# A nanobody against the strands and loops of a Pseudomonas cation transporter

How do you cover a greasy surface that has charges scattered through it? That is the problem posed by this site on a Pseudomonas cation transporter, where β-strands and their neighbouring loops display leucine, isoleucine and valine alongside glutamate, lysine and arginine. Burying nonpolar side chains is generally favourable, but taking water away from a charged group is costly unless a partner replaces it.

The target sequence, which may be one domain of the protein, is: MRLHELPLAVQAGQVKSLELISLEGGTYILTAVTAGNPLSVKDDNGVVLRLRSVEHARDLLQGVPELPFQLVHAEAHDQMCGMPPAASEPLRVPIAMRSAW

The starting nanobody is: QVQLVESGGGSVQPGESLRLSCQASGRNIKIIEDAWYRQAPGKQRELVARIMILGSTYYGDSAWGRFTISRDNTRNTVYLQMTSLNVEDTAVYYCNGDILDYDSGPLVQDYWGRGTQVTVSS

The two are predicted to dock like this:
């Protein structure tokens, strides 16, 4: 799903939530969760958008109606920090879609 | 630089199976999304299967129920298991990847393999 398509898809109720997926090296990607499978948010060339921070994502999403927004950690590092061996399922944390300021 | 290399193509008879492989080369890469596309003579290229970074998969109409995409993240390799092949599956199959090369630039880039031929004939 391209970024410019996202506002209409949200308004039409086709997108249930957004996930910001945290990768190694301070890199994030954005996924739209639909009734079907999740879709990566892409640029106008069809390439997955690389985001630099949560605030960068919020800046790009200013034109998108508010909906549930989660930070997802794709890394297994929290499993290595002395926590019990969990399933390989990623940790999801609700976050605000708008900056406080 | 990053290269995608397909293997496993060949000639088979209707009803047989093939497994295609695509390996991404590179020192410091993260594969965000992998896909298989195909193009038969005289047709437009079509999506066969896609696998997302968190493991969700989806399939084009022509592949649904017969083909399975999977990935080995430790080898940066994506697979397409094709079963119940028929003559209409004859095409060049292309590996496609959206890949972040931490050594190159700030953007995820789109990479394509050169393709591997699959021929289904009696």

Residues are numbered sequentially along each chain, without an antibody numbering scheme. None of these nanobodies has been made or assayed, so all structures and binding effects are predictions. Each design adds a mutation to the template, meaning the best design so far, and is compared with it.

## CDR2 and the surface around target Pro38 and Ile21

The first design carries Tyr58→Ala and is predicted to bind about as well as the starting nanobody. The tyrosine rests against target Asn37, and alanine still reaches that residue with just a methyl group. The aromatic ring therefore seems to add little. With no gain from the change, the template keeps Tyr58.

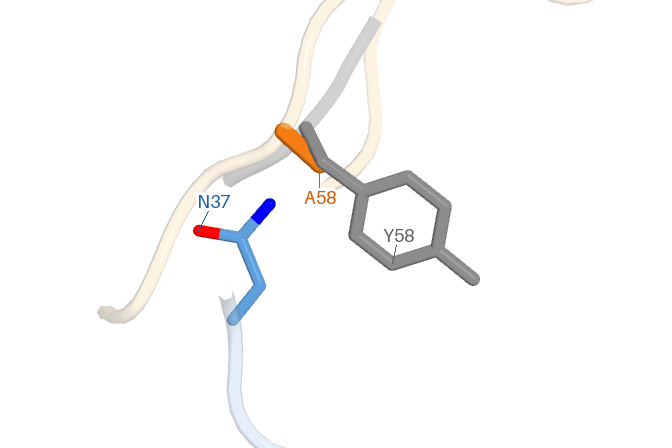
Tyr58→Ala beside target Asn37, with the old side chain in gray, the new one in orange and target residues in blue, as in all the close-ups. Only one of the repeated predictions is pictured each time, with dashes for its possible hydrogen bonds; the discussion ignores those that don't recur across predictions.

With Leu54→Ser, predicted affinity decreases. Leucine lies against target Ile21 and Pro90, both nonpolar, whereas the serine design cannot be placed on the target with confidence. Serine is short and polar, so it probably leaves this greasy patch poorly covered. Leu54 stays.

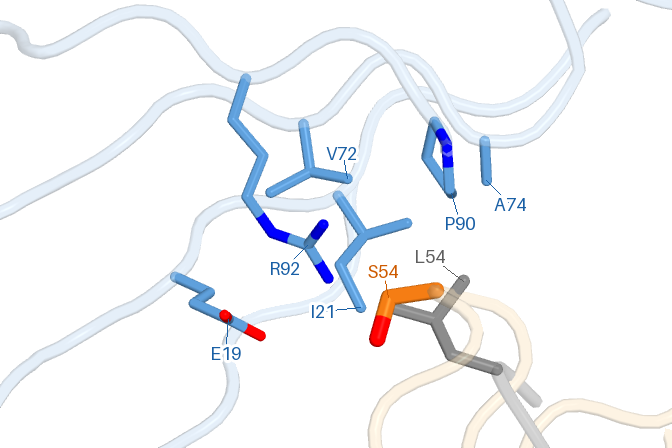
Leu54→Ser among target Glu19, Ile21, Val72, Ala74, Pro90 and Arg92.

Ser56→Gly leaves predicted binding about where it was. Serine touches target Pro38, and glycine makes no consistent contact. Elsewhere, binder Asp98 gains a hydrogen bond to the backbone of target Val48, while binder Lys30 and Met52 lose touch with target Leu23 and Ser40, respectively. These shifts may cancel, or each may be minor. The mutation is not carried forward.

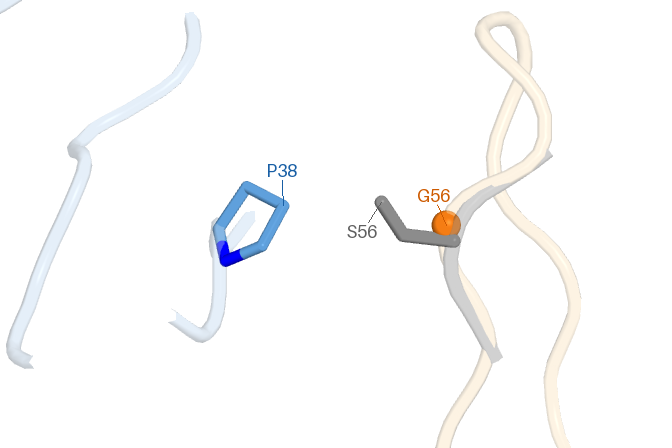
Ser56→Gly next to target Pro38.

## CDR3 and CDR1 over target Thr27, Ile29 and Val48

The predicted effect of Leu100→Tyr is neutral. Tyrosine preserves the leucine's contact with target Thr27 and adds a hydrogen bond to it, while binder Lys30 and Ile53 both lose contact with target Leu23. A new hydrogen bond need not be a net gain, since both partners give up bonds to water to form it. The template retains Leu100.

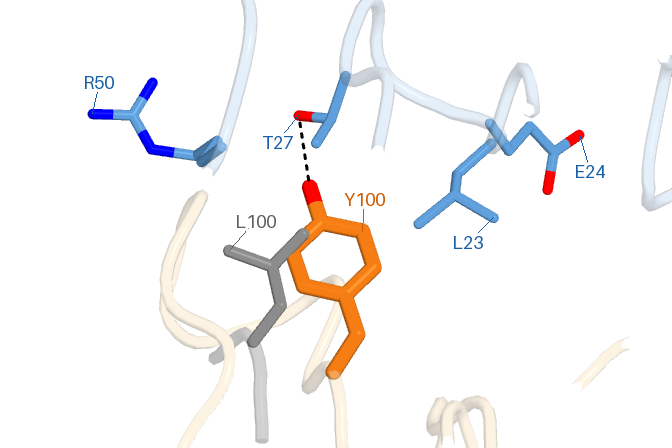
Leu100→Tyr with target Leu23, Glu24, Thr27 and Arg50.

Asp98→Glu is predicted to bind more weakly. The aspartate forms a salt bridge with target Lys42 and sits against target Val48, but no reliable bound arrangement emerges for the glutamate design. Both side chains carry the same charge, which suggests that the extra methylene group is hard to accommodate here. Asp98 is kept.

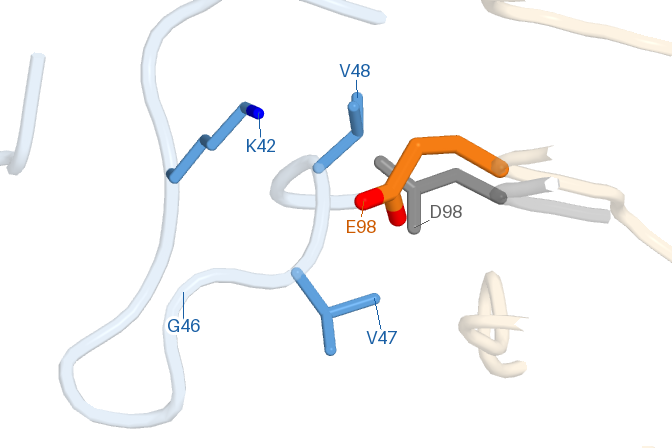
Asp98→Glu near target Lys42, Gly46, Val47 and Val48.

In CDR1, Ile32→Thr is predicted to destabilize the complex greatly. Isoleucine spans target Ile29 and Val48, linking a strand and a loop through nonpolar contact. With threonine, the nanobody's position becomes uncertain. Threonine branches at the same carbon as isoleucine, but it is smaller and bears a hydroxyl, so the likely cost is lost hydrophobic burial and a polar group in greasy surroundings. Ile32 remains.

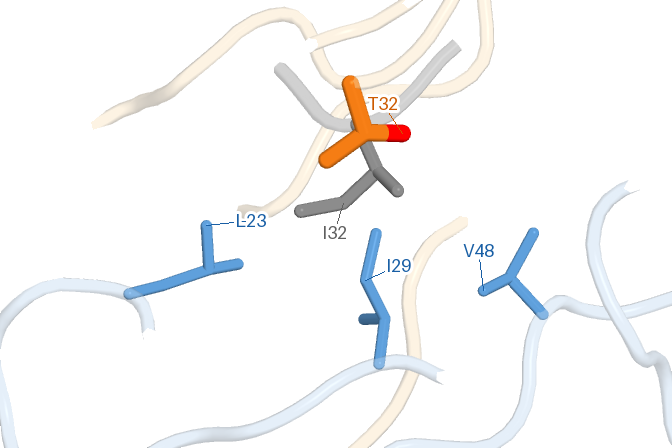
Ile32→Thr facing target Leu23, Ile29 and Val48.

## The edges of CDR2 and CDR3

Thr57→Val makes no appreciable difference to predicted affinity. Threonine only grazes target Asn37, and valine does the same. Exchanging a hydroxyl for a methyl presumably matters little when the side chain is so loosely involved with the target. The template is unchanged.

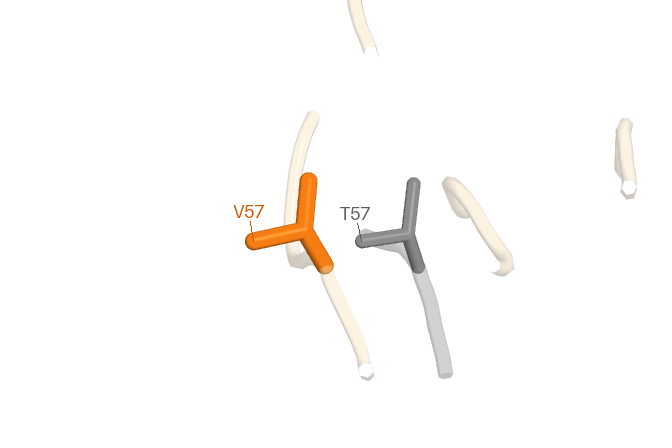
Thr57→Val, with no target residue near enough to be drawn.

The Gly105→Ser design is predicted to bind much like the template. Neither residue holds a lasting contact with the target, so the added hydroxyl has no evident partner there. Binder Val108 loses its contact with target Val47 at no apparent cost. Gly105 stays.

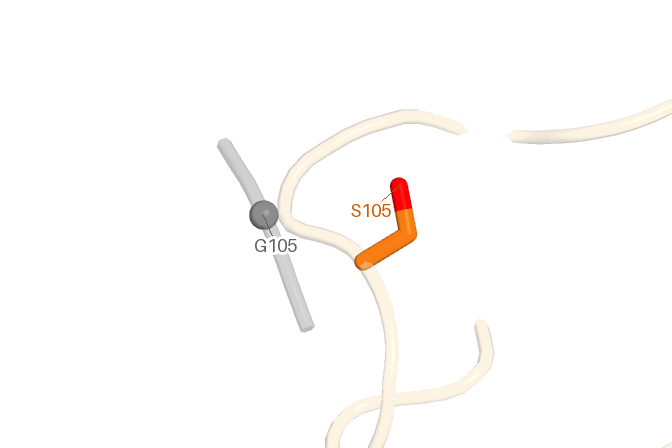
Gly105→Ser, with no target residue within drawing range.

For Val108→Gln, the predicted effect is neutral. Valine nestles against target Val47 and Val48, while glutamine merely brushes Val47. Hydrophobic contacts evidently differ in value: binder Ile32 and Val108 both meet target Val48, yet only position 108 tolerates the polar replacement tried. The template keeps its valine.

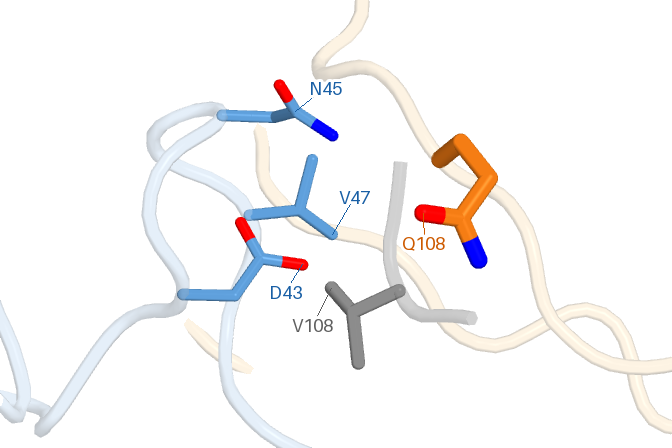
Val108→Gln with target Asp43, Asn45 and Val47, the old binder superimposed on the new pose.

## CDR1 and CDR3 from target Lys42 to Glu24

Glu33→Phe is predicted to bind worse. The glutamate makes a salt bridge with target Lys42, and the phenylalanine design yields no trustworthy model of the complex. A neutral ring cannot reproduce that pairing of opposite charges, and its bulk may also be awkward. The mutation is dropped.

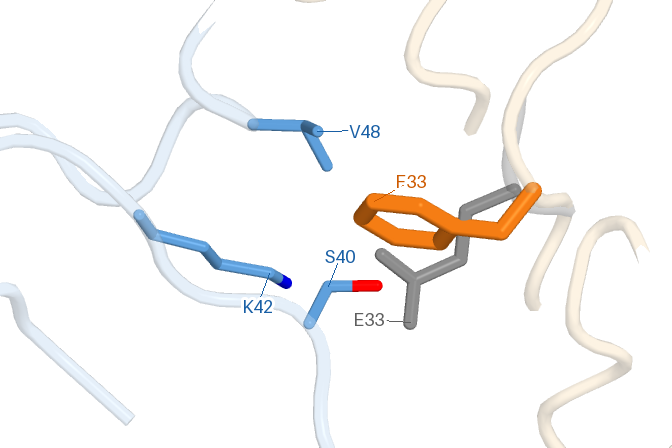
Glu33→Phe overlaid on the template's pose, with target Ser40, Lys42 and Val48.

At the same position, Glu33→Arg makes predicted affinity decrease sharply. This design also lacks a dependable placement, so its contacts cannot be read. In the template's geometry, it would replace the salt bridge with a positive charge facing target Lys42. Such repulsion would explain why reversing the charge costs more than removing it. Glu33 is retained.

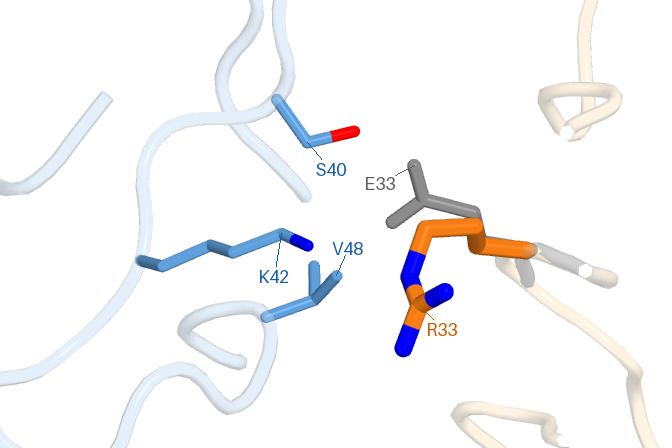
Glu33→Arg overlaid on the template's pose, with target Ser40, Lys42 and Val48.

Lys30→Arg is predicted to bind much more tightly. Lysine simply leans on target Leu23, whereas arginine forms a salt bridge with target Glu24 and a hydrogen bond to the backbone of target Ala74. The charge is unchanged, so the advantage probably comes from arginine's longer reach and its flat guanidinium group, which can donate hydrogen bonds in several directions.

The rest of the interface adjusts too. Binder Leu54 picks up target Val72, and binder Tyr102 gains a hydrogen bond to target Glu24. Meanwhile, binder Asp98 loses its salt bridge with target Lys42, and binder Pro106 loses its backbone hydrogen bond to target Arg50, so neither interaction appears indispensable. This design becomes the template.

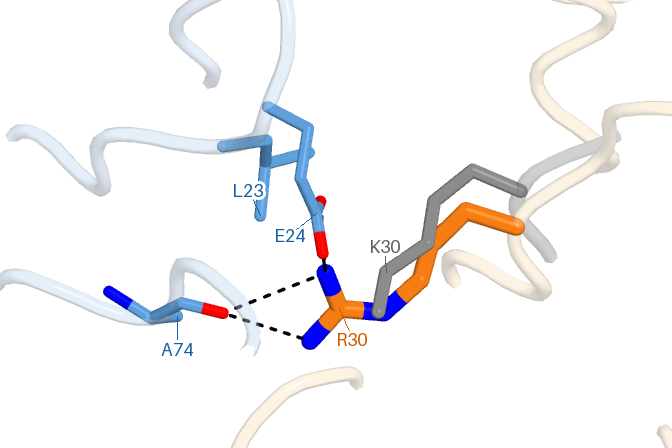
Lys30→Arg with target Leu23, Glu24 and Ala74.

The predicted effect of Asp110→Glu, in CDR3, is positive. Both acids make only glancing contact with target Val47, and the visible gain is that binder Asp98 now rests against that valine. A small adjustment of the loop is possible, but the contacts do not really explain the result. Glu110 joins Arg30 in the template.

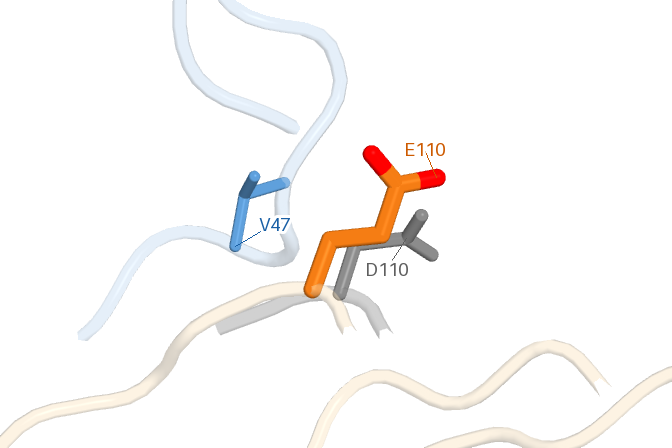
Asp110→Glu beside target Val47.

Arg30→Ile is predicted to bind far more weakly. In the current template, arginine's contact is the hydrogen bond to the backbone of target Ala74. Isoleucine's side chain cannot make that bond and settles against target Leu23, as lysine did. Binder Ile53, Tyr102 and Pro106 also lose their packing against target Ile29, Glu24 and Arg50, respectively. Taken together, the residues tried at position 30 suggest that arginine's polar contacts help seat the nanobody in a way that touching Leu23 does not. Arg30 stays.

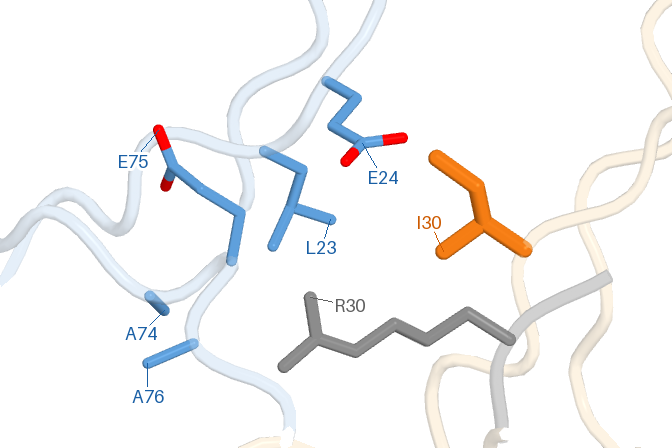
Arg30→Ile among target Leu23, Glu24, Ala74, Glu75 and Ala76.

Glu33→Trp has a strongly negative predicted effect. In this template, the glutamate pairs with target Lys42, accepts a hydrogen bond from target Ser40 and lies against target Val48. No convincing bound structure is found with tryptophan, whose large ring system probably crowds the spot while offering no substitute for the carboxylate. The template keeps Glu33.

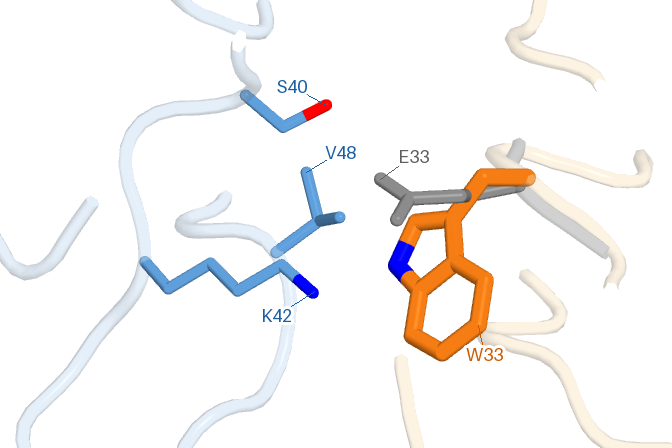
Glu33→Trp overlaid on the template's pose, with target Ser40, Lys42 and Val48.

## CDR2 on the strands, and CDR3 near target Arg50

Ile53→Tyr is predicted to stabilize the complex. Isoleucine touches target Leu23 and Ile29, and tyrosine keeps both while extending to target Ile21. A broad ring plausibly covers this group of aliphatic side chains more fully. The design comes out ahead even though binder Arg30 loses its hydrogen bond to the backbone of target Ala74, and Tyr53 enters the template.

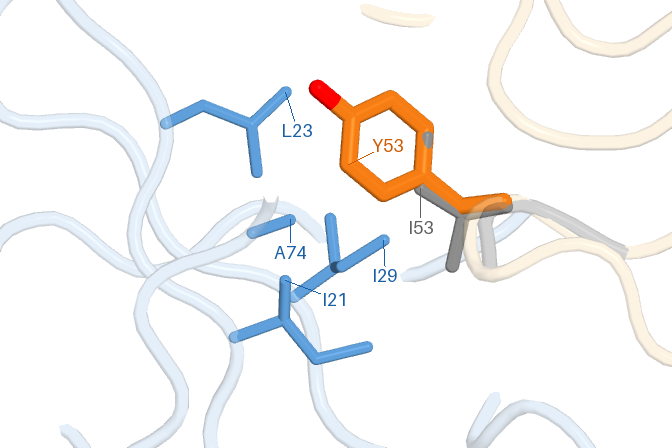
Ile53→Tyr with target Ile21, Leu23, Ile29 and Ala74.

With Gly105→Asp, predicted affinity is essentially unchanged. Aspartate, like glycine, finds no regular partner on the target. Contact with target Arg50 passes from binder Pro106 to binder Leu107, and binder Val108 lets go of target Val47. This stretch of CDR3 seems able to rearrange with little consequence. The mutation is not adopted.

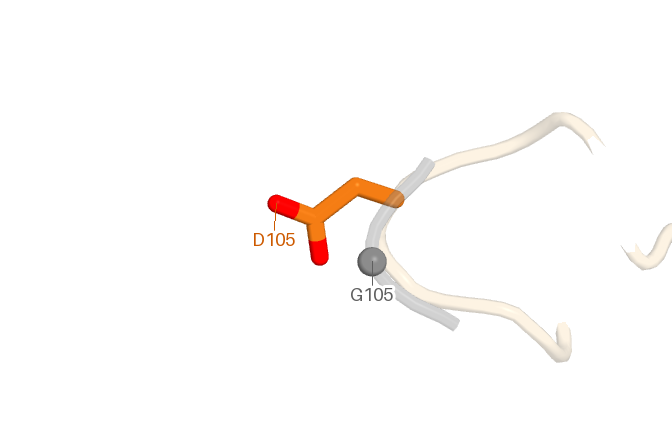
Gly105→Asp, with no target residue close enough to appear.

## The interface as a whole

The best design overall carries Lys30→Arg, Ile53→Tyr and Asp110→Glu. It is predicted to bind much more tightly than the starting nanobody, and its interface is modelled with confidence.

Its sequence is: QVQLVESGGGSVQPGESLRLSCQASGRNIRIIEDAWYRQAPGKQRELVARIMYLGSTYYGDSAWGRFTISRDNTRNTVYLQMTSLNVEDTAVYYCNGDILDYDSGPLVQEYWGRGTQVTVSS

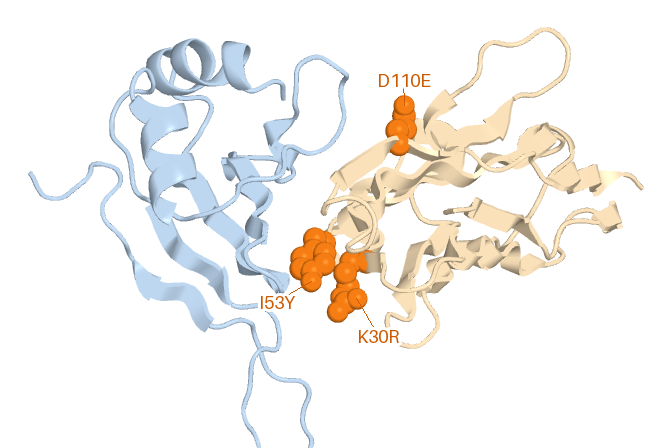
The whole final complex, with the target in pale blue, the binder in pale orange and the side chains that differ from the start as orange spheres.

The predictions favor a binder that covers the target's aliphatic patch with substantial hydrophobic side chains. In the final model, binder Ile32 lies on target Ile29 and Val48, binder Tyr53 spreads over target Ile21, Leu23 and Ile29, and binder Leu54 meets target Ile21 and Ala74. Smaller polar residues at positions 32 and 54 lower predicted affinity, most severely at 32.

Around that patch, the predictions favor charged residues of a particular shape. Binder position 30 does best with arginine, which pairs with target Glu24 in the final model, although its polar partner varies between designs. Position 33 prefers glutamate, facing target Lys42 and Ser40. Position 98 prefers the short aspartate, which ends up against target Val47 and Val48 with a hydrogen bond to the Val48 backbone. At position 110 the longer glutamate is favored, for reasons that remain unclear.

The mutations tried at binder positions 56, 57, 58, 100, 105 and 108 hardly move predicted binding, so these look like places with some freedom. What the predictions advise against is shrinking the hydrophobic residues at 32 and 54 to polar ones, putting an aromatic or positive side chain at 33, lengthening the acid at 98, or trading the arginine at 30 for lysine or isoleucine.